Editing a nanobody against a YbaB/EbfC family protein

The target was a YbaB/EbfC family DNA-binding protein from Syntrophomonadaceae.

Target sequence: METEDLSRMLNSAEQLRQRLVDIDKSLKKGVFTVNSQNNLVSISMNYQQEVLDIFIDTSLLSPSKAGILKSSVVETINRAIKMARDKMIEETAKAINLLHIKE

Starting nanobody, numbered sequentially rather than by an antibody scheme: QVQLVESGGGLVQAGGSLRLSCAASGFDFRIYSMHWYRQAPGKEREWVAAIMAGGGTTHYADSVKGRFTISRDNAKNTVYLQMNSLKPEDTAVYYCNVGPLGGSGSDGAYWGQGTQVTVSS

Co-folded model of the target and the binder:
Amino acid sequence: METEDLSRMLNSAEQLRQRLVDIDKSLKKGVFTVNSQNNLVSISMNYQQEVLDIFIDTSLLSPSKAGILKSSVVETINRAIKMARDKMIEETAKAINLLHIKE
Amino acid sequence: QVQLVESGGGLVQAGGSLRLSCAASGFDFRIYSMHWYRQAPGKEREWVAAIMAGGGTTHYADSVKGRFTISRDNAKNTVYLQMNSLKPEDTAVYYCNVGPLGGSGSDGAYWGQGTQVTVSS
Repeated sequence: METEDLSRMLNSAEQLRQRLVDIDKSLKKGVFTVNSQNNLVSISMNYQQEVLDIFIDTSLLSPSKAGILKSSVVETINRAIKMARDKMIEETAKAINLLHIKE
Repeated sequence: QVQLVESGGGLVQAGGSLRLSCAASGFDFRIYSMHWYRQAPGKEREWVAAIMAGGGTTHYADSVKGRFTISRDNAKNTVYLQMNSLKPEDTAVYYCNVGPLGGSGSDGAYWGQGTQVTVSS
């Protein structure tokens, strides 16, 4: 491996590392909201999968509604997590393409 | 330091309108949901409306649905409550609220000082 090739590889690796750091910072700043299908639960999350707020309609705040509350929260948080994962995968793929690193 | 400052309250006749504003500072306004609460004399504070971060989803208490509109302007770090078709029952101190915020020192919500809304018949 020629010295010039090693130097080029190290520079490309540093550029990718910096891009990934920038992506990580950007993911924390990006925020979205997901609503349950019944619209009685909403969850705000950033793309680092941190839950920032939850809205629960007061119609679910009784013992007789506990099952619906649990299922609505589970449904909504799992969809939010998937959206955050998909965004991270997309942003990582873009960073790799910018360095012209394919398959 | 987190600050929330409400304004726009006043005296208005039933059927009238008011627009409340809440100026926010000391945190990253864009990433947090904002809420309005109100408290009438001798009553407990009650939730009125919410606007979620990211996408603008809104929620309303049944007592105000269709009459009140919550909105936000992230460039101005301000949340608004447009109150139409006001009723004497809407008379209260209105509070802007955010939280809980992540990070050190606080586990709870932050509140403004409130702005009085009085609806006469």

All structures and binding changes here were computed predictions, not laboratory measurements.

The first variant put asparagine in place of Ser33 in the binder's CDR1, with serine in place of Met52 and proline in place of Ala53 in CDR2. It produced far looser predicted binding than the starting design, which remained the incumbent, or best design so far. Ser33 had hydrogen-bonded to target Asp53, Met52 had lain against target Thr33, Ser42 and Phe55, and the Ala53 backbone had bonded to target Thr33. The variant could not be placed reliably, so which edit mattered was unclear.

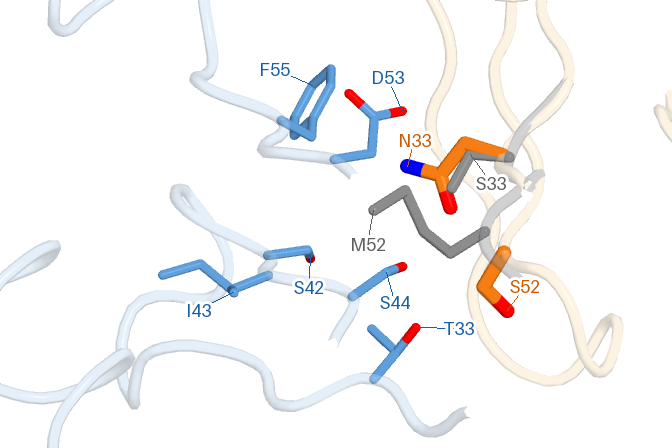
Binder Ser52 and Asn33 overlaid on the earlier pose near target Asp53 and Phe55, with old side chains gray, new ones orange and target residues blue. Each close-up shows one of several predicted models, with close polar atoms joined by dashes; the text follows the consensus of the predictions, so the two can differ.

The predicted consequence of phenylalanine in place of His35 (CDR1) and glutamine in place of Thr57 (CDR2) was greatly weakened binding. His35 had only grazed target Asp53, as Thr57 had target Thr33, Asn35 and Ser42. No trustworthy complex emerged, though a nonpolar ring might have suited the nearby carboxylate poorly.

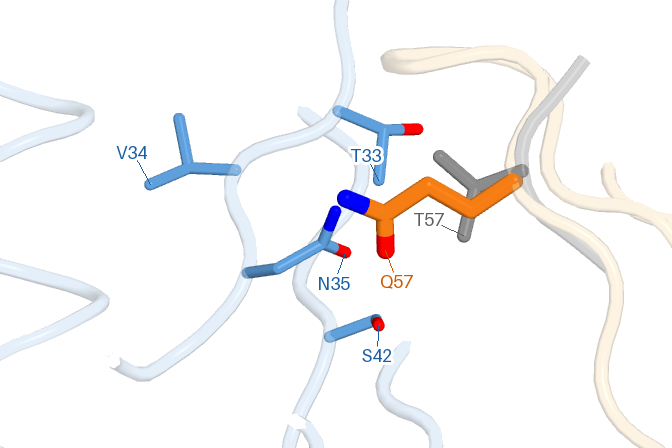
Binder Gln57 overlaid on the earlier pose near target Thr33, Asn35 and Ser42.

For serine in place of both Arg30 and Ile31 (CDR1), plus proline in place of Ala53, the computed outcome was a large loss. Arg30 had bonded to the backbone of target Lys29, and Ile31 had rested on target Val31. Short serines may have reached neither, but the binding mode was unresolved and proline was also a suspect.

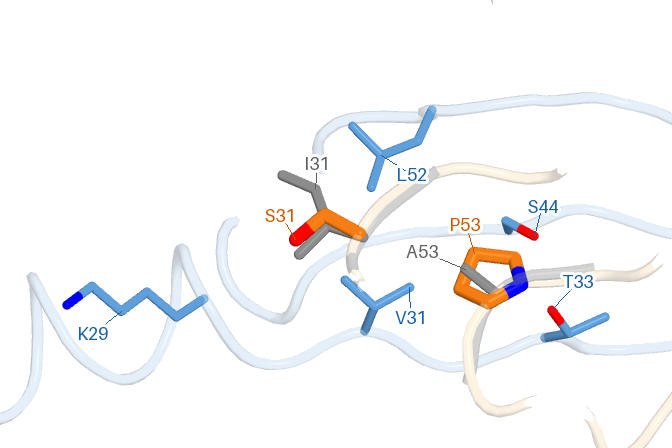
Binder Pro53 and Ser31 overlaid on the earlier pose near target Lys29, Val31 and Thr33.

Asparagine in place of Ile31, serine in place of Gly54 (CDR2) and asparagine in place of Gly99 (CDR3) read as a loss in predicted affinity. Binder residue 31 traded target Val31 for target Leu52. Gly54 had shared a backbone-to-backbone hydrogen bond with target Thr33, whereas Ser54 merely brushed that strand. The bonds from binder Arg30 and Ala53 also vanished, suggesting that the loops had shifted. Position 99 had no lasting contact either way.

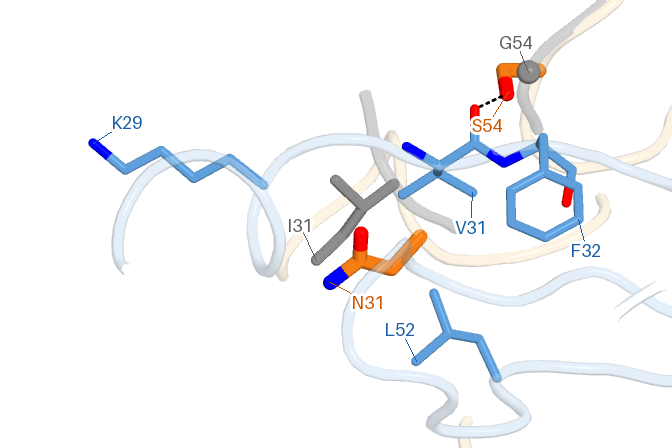
Binder Ser54 and Asn31 with target Val31, Phe32 and Leu52.

Next to the incumbent, a variant with arginine in place of His35, isoleucine in place of Ala53 and glycine in place of His59 (CDR2) was predicted to bind far worse. His59 had hydrogen-bonded to target Ser42 and leaned on target Phe55, and glycine had no side chain to offer either. Without a dependable structure, the edits' effects could not be separated.

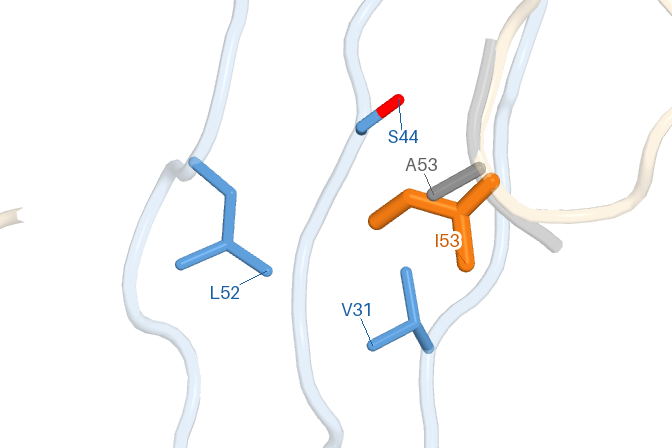
Binder Ile53 overlaid on the earlier pose near target Val31, Ser44 and Leu52.

With arginine in place of His35 and serine in place of Gly99, the binder was predicted to grip better, and this variant became the incumbent. Where histidine had hardly reached target Asp53, the longer, positively charged Arg35 formed a salt bridge, and binder Met52 settled against the same aspartate. Ser99 made no stable contact, so the bridge was the likelier cause, although neither edit was tried alone.

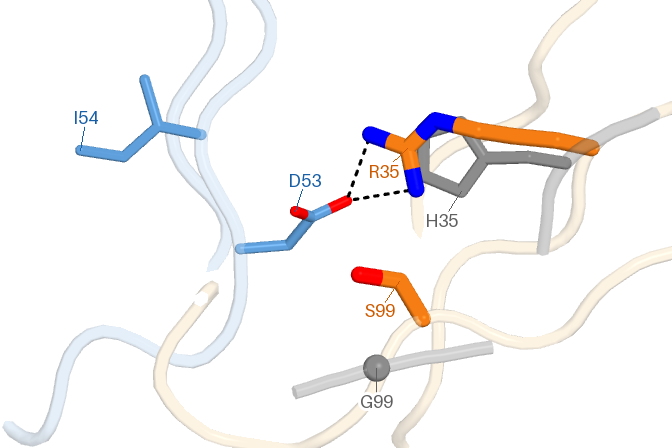
Binder Arg35 and Ser99 with target Asp53 and Ile54.

Arginine in place of Leu101 and asparagine in place of Gly108, both in CDR3, produced roughly equivalent predicted binding and were not kept. Leu101 had nestled against target Leu52, which Arg101 only skimmed, while position 108 held no contact before or after. Some loss of packing at position 101 thus seemed tolerable.

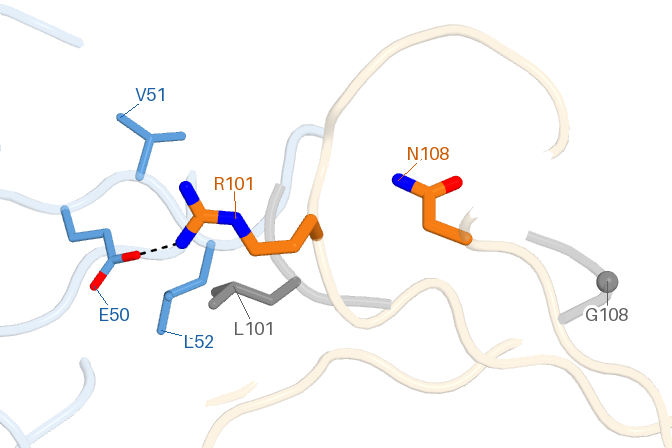
Binder Arg101 and Asn108 with target Glu50, Val51 and Leu52.

The modelled consequence of histidine in place of Arg35 and proline in place of Ala53 was sharply weakened binding. The salt bridge to target Asp53 disappeared. Pro53 kept the backbone bond to target Thr33 and added contact with target Val31 and Ser44, but neighbouring Gly54 lost its own backbone bond. The new packing apparently could not repay those polar losses.

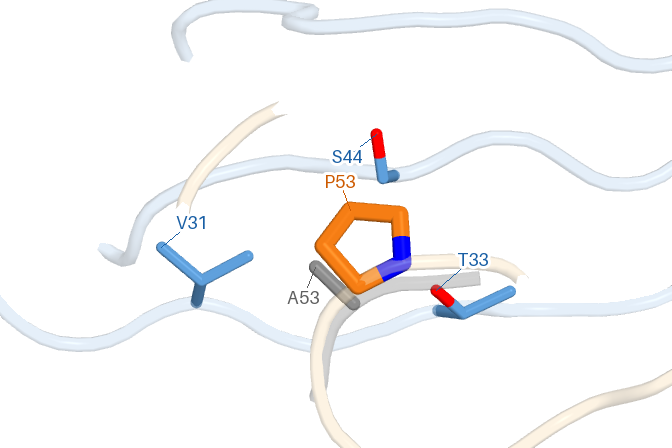
Binder Pro53 with target Val31, Thr33 and Ser44.

For threonine in place of Ser33, leucine in place of Gly54 and histidine in place of Leu101, the predicted outcome was a heavy loss. The old residues had engaged target Asp53, Thr33 and Leu52, respectively, and the new ones could not be located with confidence. Glycine permits backbone angles that leucine disfavors, so strain in CDR2 was one possibility.

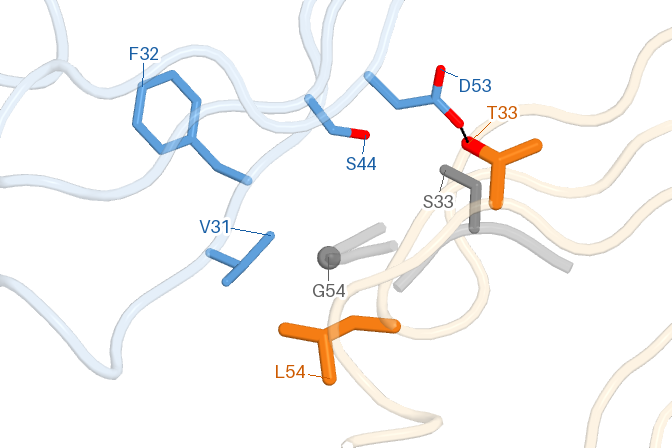
Binder Thr33 and Leu54 with target Val31, Phe32 and Asp53.

Phenylalanine in place of Met52, glycine in place of Ser99 and proline in place of Gly108 probably made no real difference to predicted affinity, and the incumbent stayed. The ring retained methionine's partners and added target Ile43, Ser44 and Ile54, while neither CDR3 position engaged the target. Broader contact brought no evident benefit.

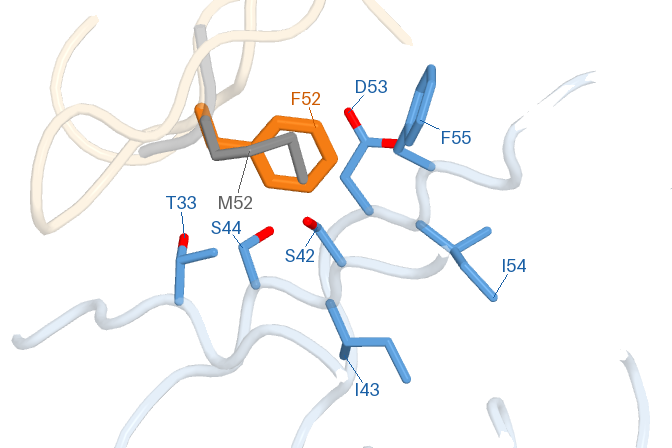
Binder Phe52 with target Ile43, Ser44, Ile54 and Phe55.

Next to the incumbent, the variant with histidine in place of Met52 and threonine in place of Leu101 bound far worse in the prediction. Both edits made nonpolar side chains more polar, one facing the patch around target Phe55 and the other target Leu52. Poorer hydrophobic packing was plausible, but there was no credible complex to inspect.

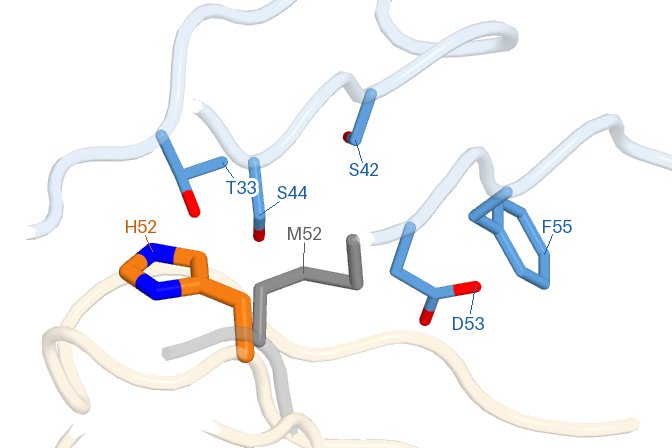
Binder His52 overlaid on the earlier pose near target Thr33, Ser42 and Phe55.

With lysine in place of both Arg30 and Gly54, and phenylalanine in place of Leu101, the binder's modelled grip was much worse. The original residues had met target Lys29, Thr33 and Leu52, and the variant found no convincing arrangement. Lys30 preserved the charge, while Lys54 added a long side chain close to the target's backbone and may have crowded it.

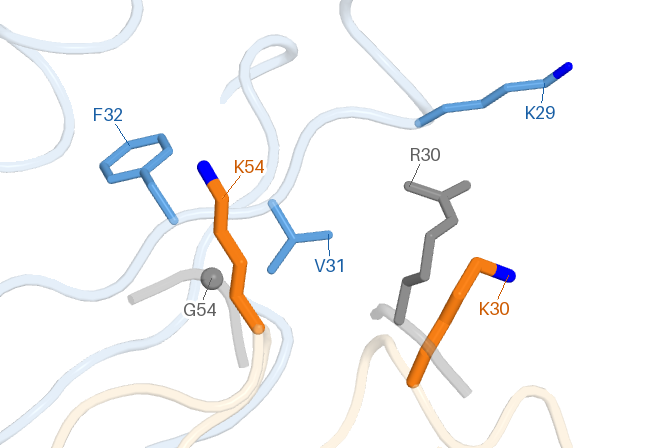
Binder Lys54 and Lys30 with target Lys29, Val31 and Phe32.

Asparagine in place of Thr57 and phenylalanine in place of Leu101 produced far looser computed binding. Like the incumbent's threonine, Asn57 touched target Thr33 and hydrogen-bonded to target Asn35. Phe101 exchanged leucine's packing for glancing contact with target Val51, Leu52 and Asp53. These modest changes did not explain so large a drop.

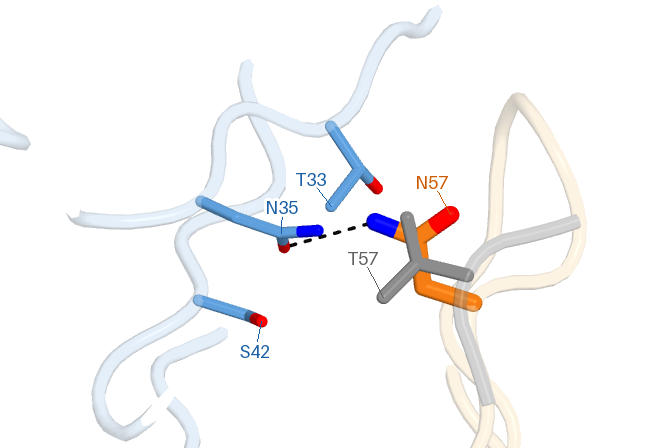
Binder Asn57 with target Thr33, Asn35 and Ser42.

The expected consequence of valine in place of Ser33, arginine in place of Gly54 and asparagine in place of Leu101 was severely weakened binding. Valine lacked the hydroxyl that had suited target Asp53, arginine added bulk beside target Thr33, and asparagine offered target Leu52 a polar partner. Any could have hurt, and the variant's placement was too uncertain to tell.

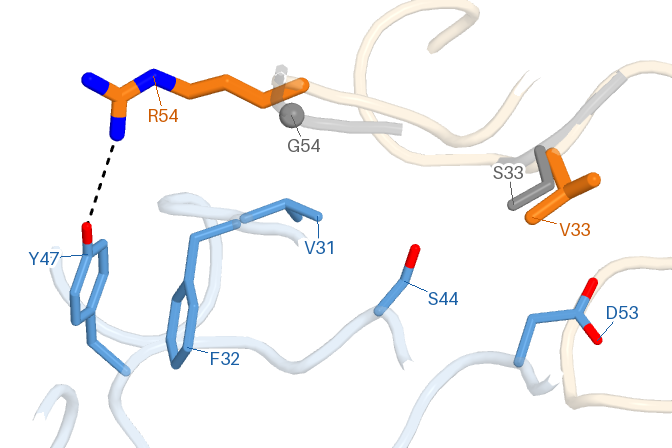
Binder Arg54 and Val33 with target Val31, Phe32 and Asp53.

For tryptophan in place of Ile31 and asparagine in place of Met52, the modelled outcome was a steep loss. No clear binding mode remained. Tryptophan may have been too large beside target Val31, and asparagine too short and polar to cover the surface between target Thr33 and Phe55 as methionine had.

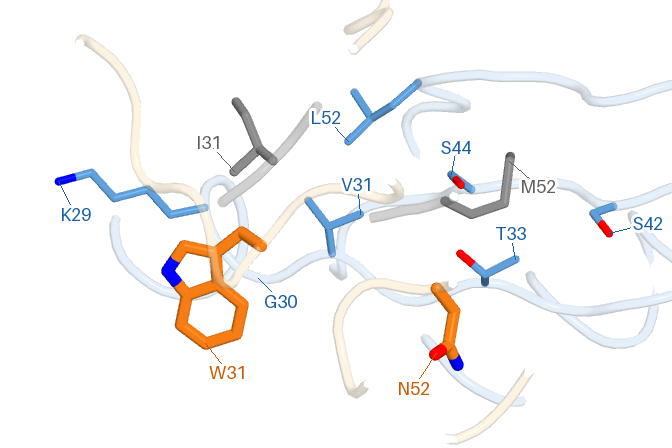
Binder Asn52 and Trp31 with target Val31, Thr33 and Ser42.

Phenylalanine in place of Met52 with glycine in place of Ser99 read as no real change in predicted affinity, and was not carried forward. The ring again extended to target Ile43, Ser44 and Ile54, and position 99 stayed disengaged. This suggested that Ser99 was dispensable and that the earlier Pro108 had mattered little.

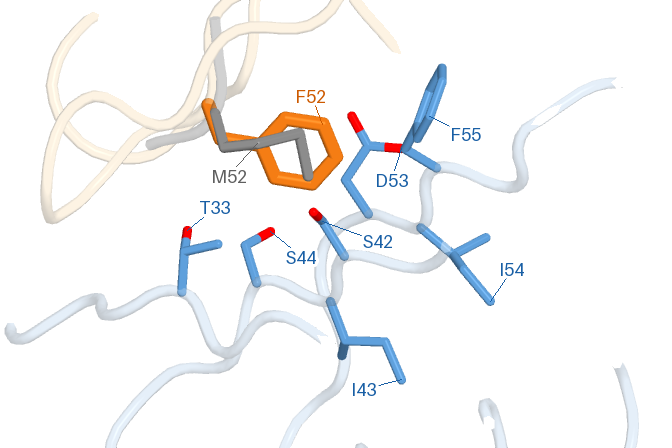
Binder Phe52 with target Thr33, Ser42, Asp53 and Phe55.

Against the incumbent, the variant with tyrosine in place of Ala53 and asparagine in place of Thr57 was expected to bind far worse. Tyr53 reached target Val31, Asn57 added a hydrogen bond to target Ser42, and binder Ala50 met target Phe55. However, binder Ser33 gave up packing against target Asp53 while gaining a backbone bond to it, and Gly54 lost its bond to target Thr33. The large ring may have displaced the loop, but the contacts gave no clear answer.

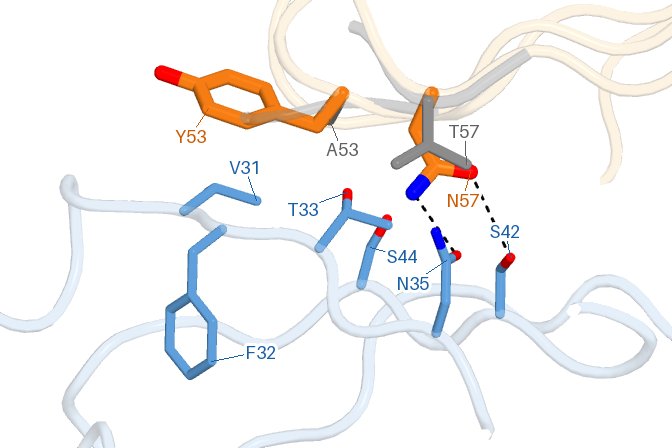
Binder Tyr53 and Asn57 with target Val31, Thr33, Asn35 and Ser42.

With glycine in place of Ser33, leucine in place of Ala53 and arginine in place of Leu101, the predicted grip improved, making this the incumbent. Leu53 lay against target Val31, Ser44 and Leu52, with backbone bonds to target Thr33 and Ser44. Arg101 both touched target Leu52 and bonded to its backbone, and binder Met52 reached target Ile54. These gains apparently outweighed losing the hydrogen bonds of binder Ser33 and Gly54 and the packing of Ile31. Gly33, now scarcely meeting target Asp53, may have made room, but the credit belonged to the combination.

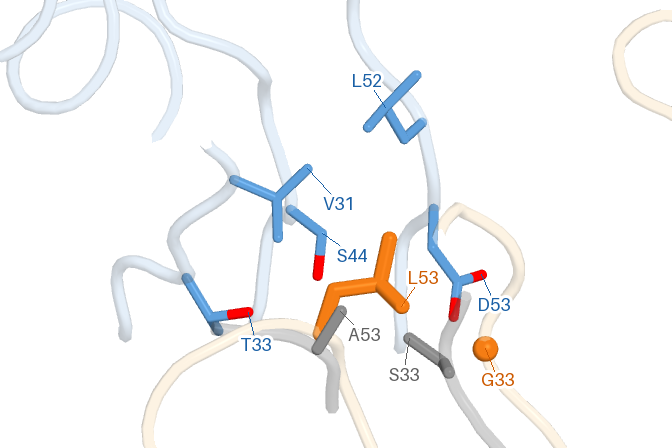
Binder Leu53 and Gly33 with target Val31, Ser44, Leu52 and Asp53.

Valine in place of both Gly33 and Arg35, with glycine in place of Ala50 (CDR2), produced much looser predicted binding. Gly33 and Ala50 had made only faint contact, whereas Arg35 had paired with target Asp53 and bonded to the backbone of target Ile54. Valine's side chain could do neither, a likely cost, although no reliable structure confirmed it.

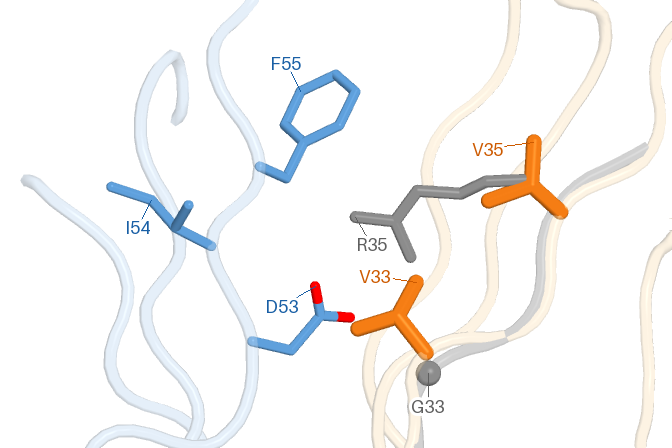
Binder Val35 and Val33 overlaid on the earlier pose near target Asp53, Ile54 and Phe55.

The best design overall carried Gly33, Arg35, Leu53, Ser99 and Arg101. It was predicted to bind far better than the start, with moderate confidence in its interface.

Final sequence: QVQLVESGGGLVQAGGSLRLSCAASGFDFRIYGMRWYRQAPGKEREWVAAIMLGGGTTHYADSVKGRFTISRDNAKNTVYLQMNSLKPEDTAVYYCNVSPRGGSGSDGAYWGQGTQVTVSS

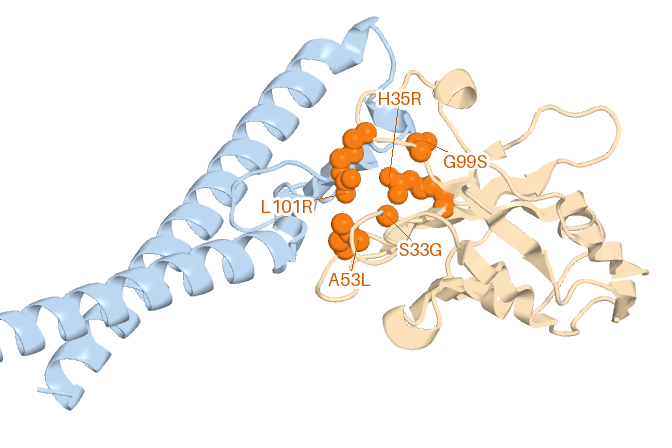
The final complex, with the target pale blue, the binder pale orange and side chains that differ from the start as orange spheres.

The predictions favored a binder that covered the target's strands with nonpolar side chains and met target Asp53 with a positive charge, supplied by Arg35. Binder position 52 suited a large hydrophobic residue, methionine or phenylalanine. Position 53 suited leucine against target Val31 and Leu52, at least alongside Gly33 and Arg101, the latter bonding to the target's backbone. Framework Trp47 and CDR2 His59 lay against target Phe55, His59 bonded to target Ser42, and binder Thr57 rested on target Thr33.

The predictions disfavored variants that removed Arg35, put a polar residue at position 52, placed proline, isoleucine or tyrosine at position 53, or replaced Thr57 or Gly54, even though the glycine's hydrogen bond proved expendable. Every such edit came with others, so these were patterns across combinations rather than verdicts on single residues.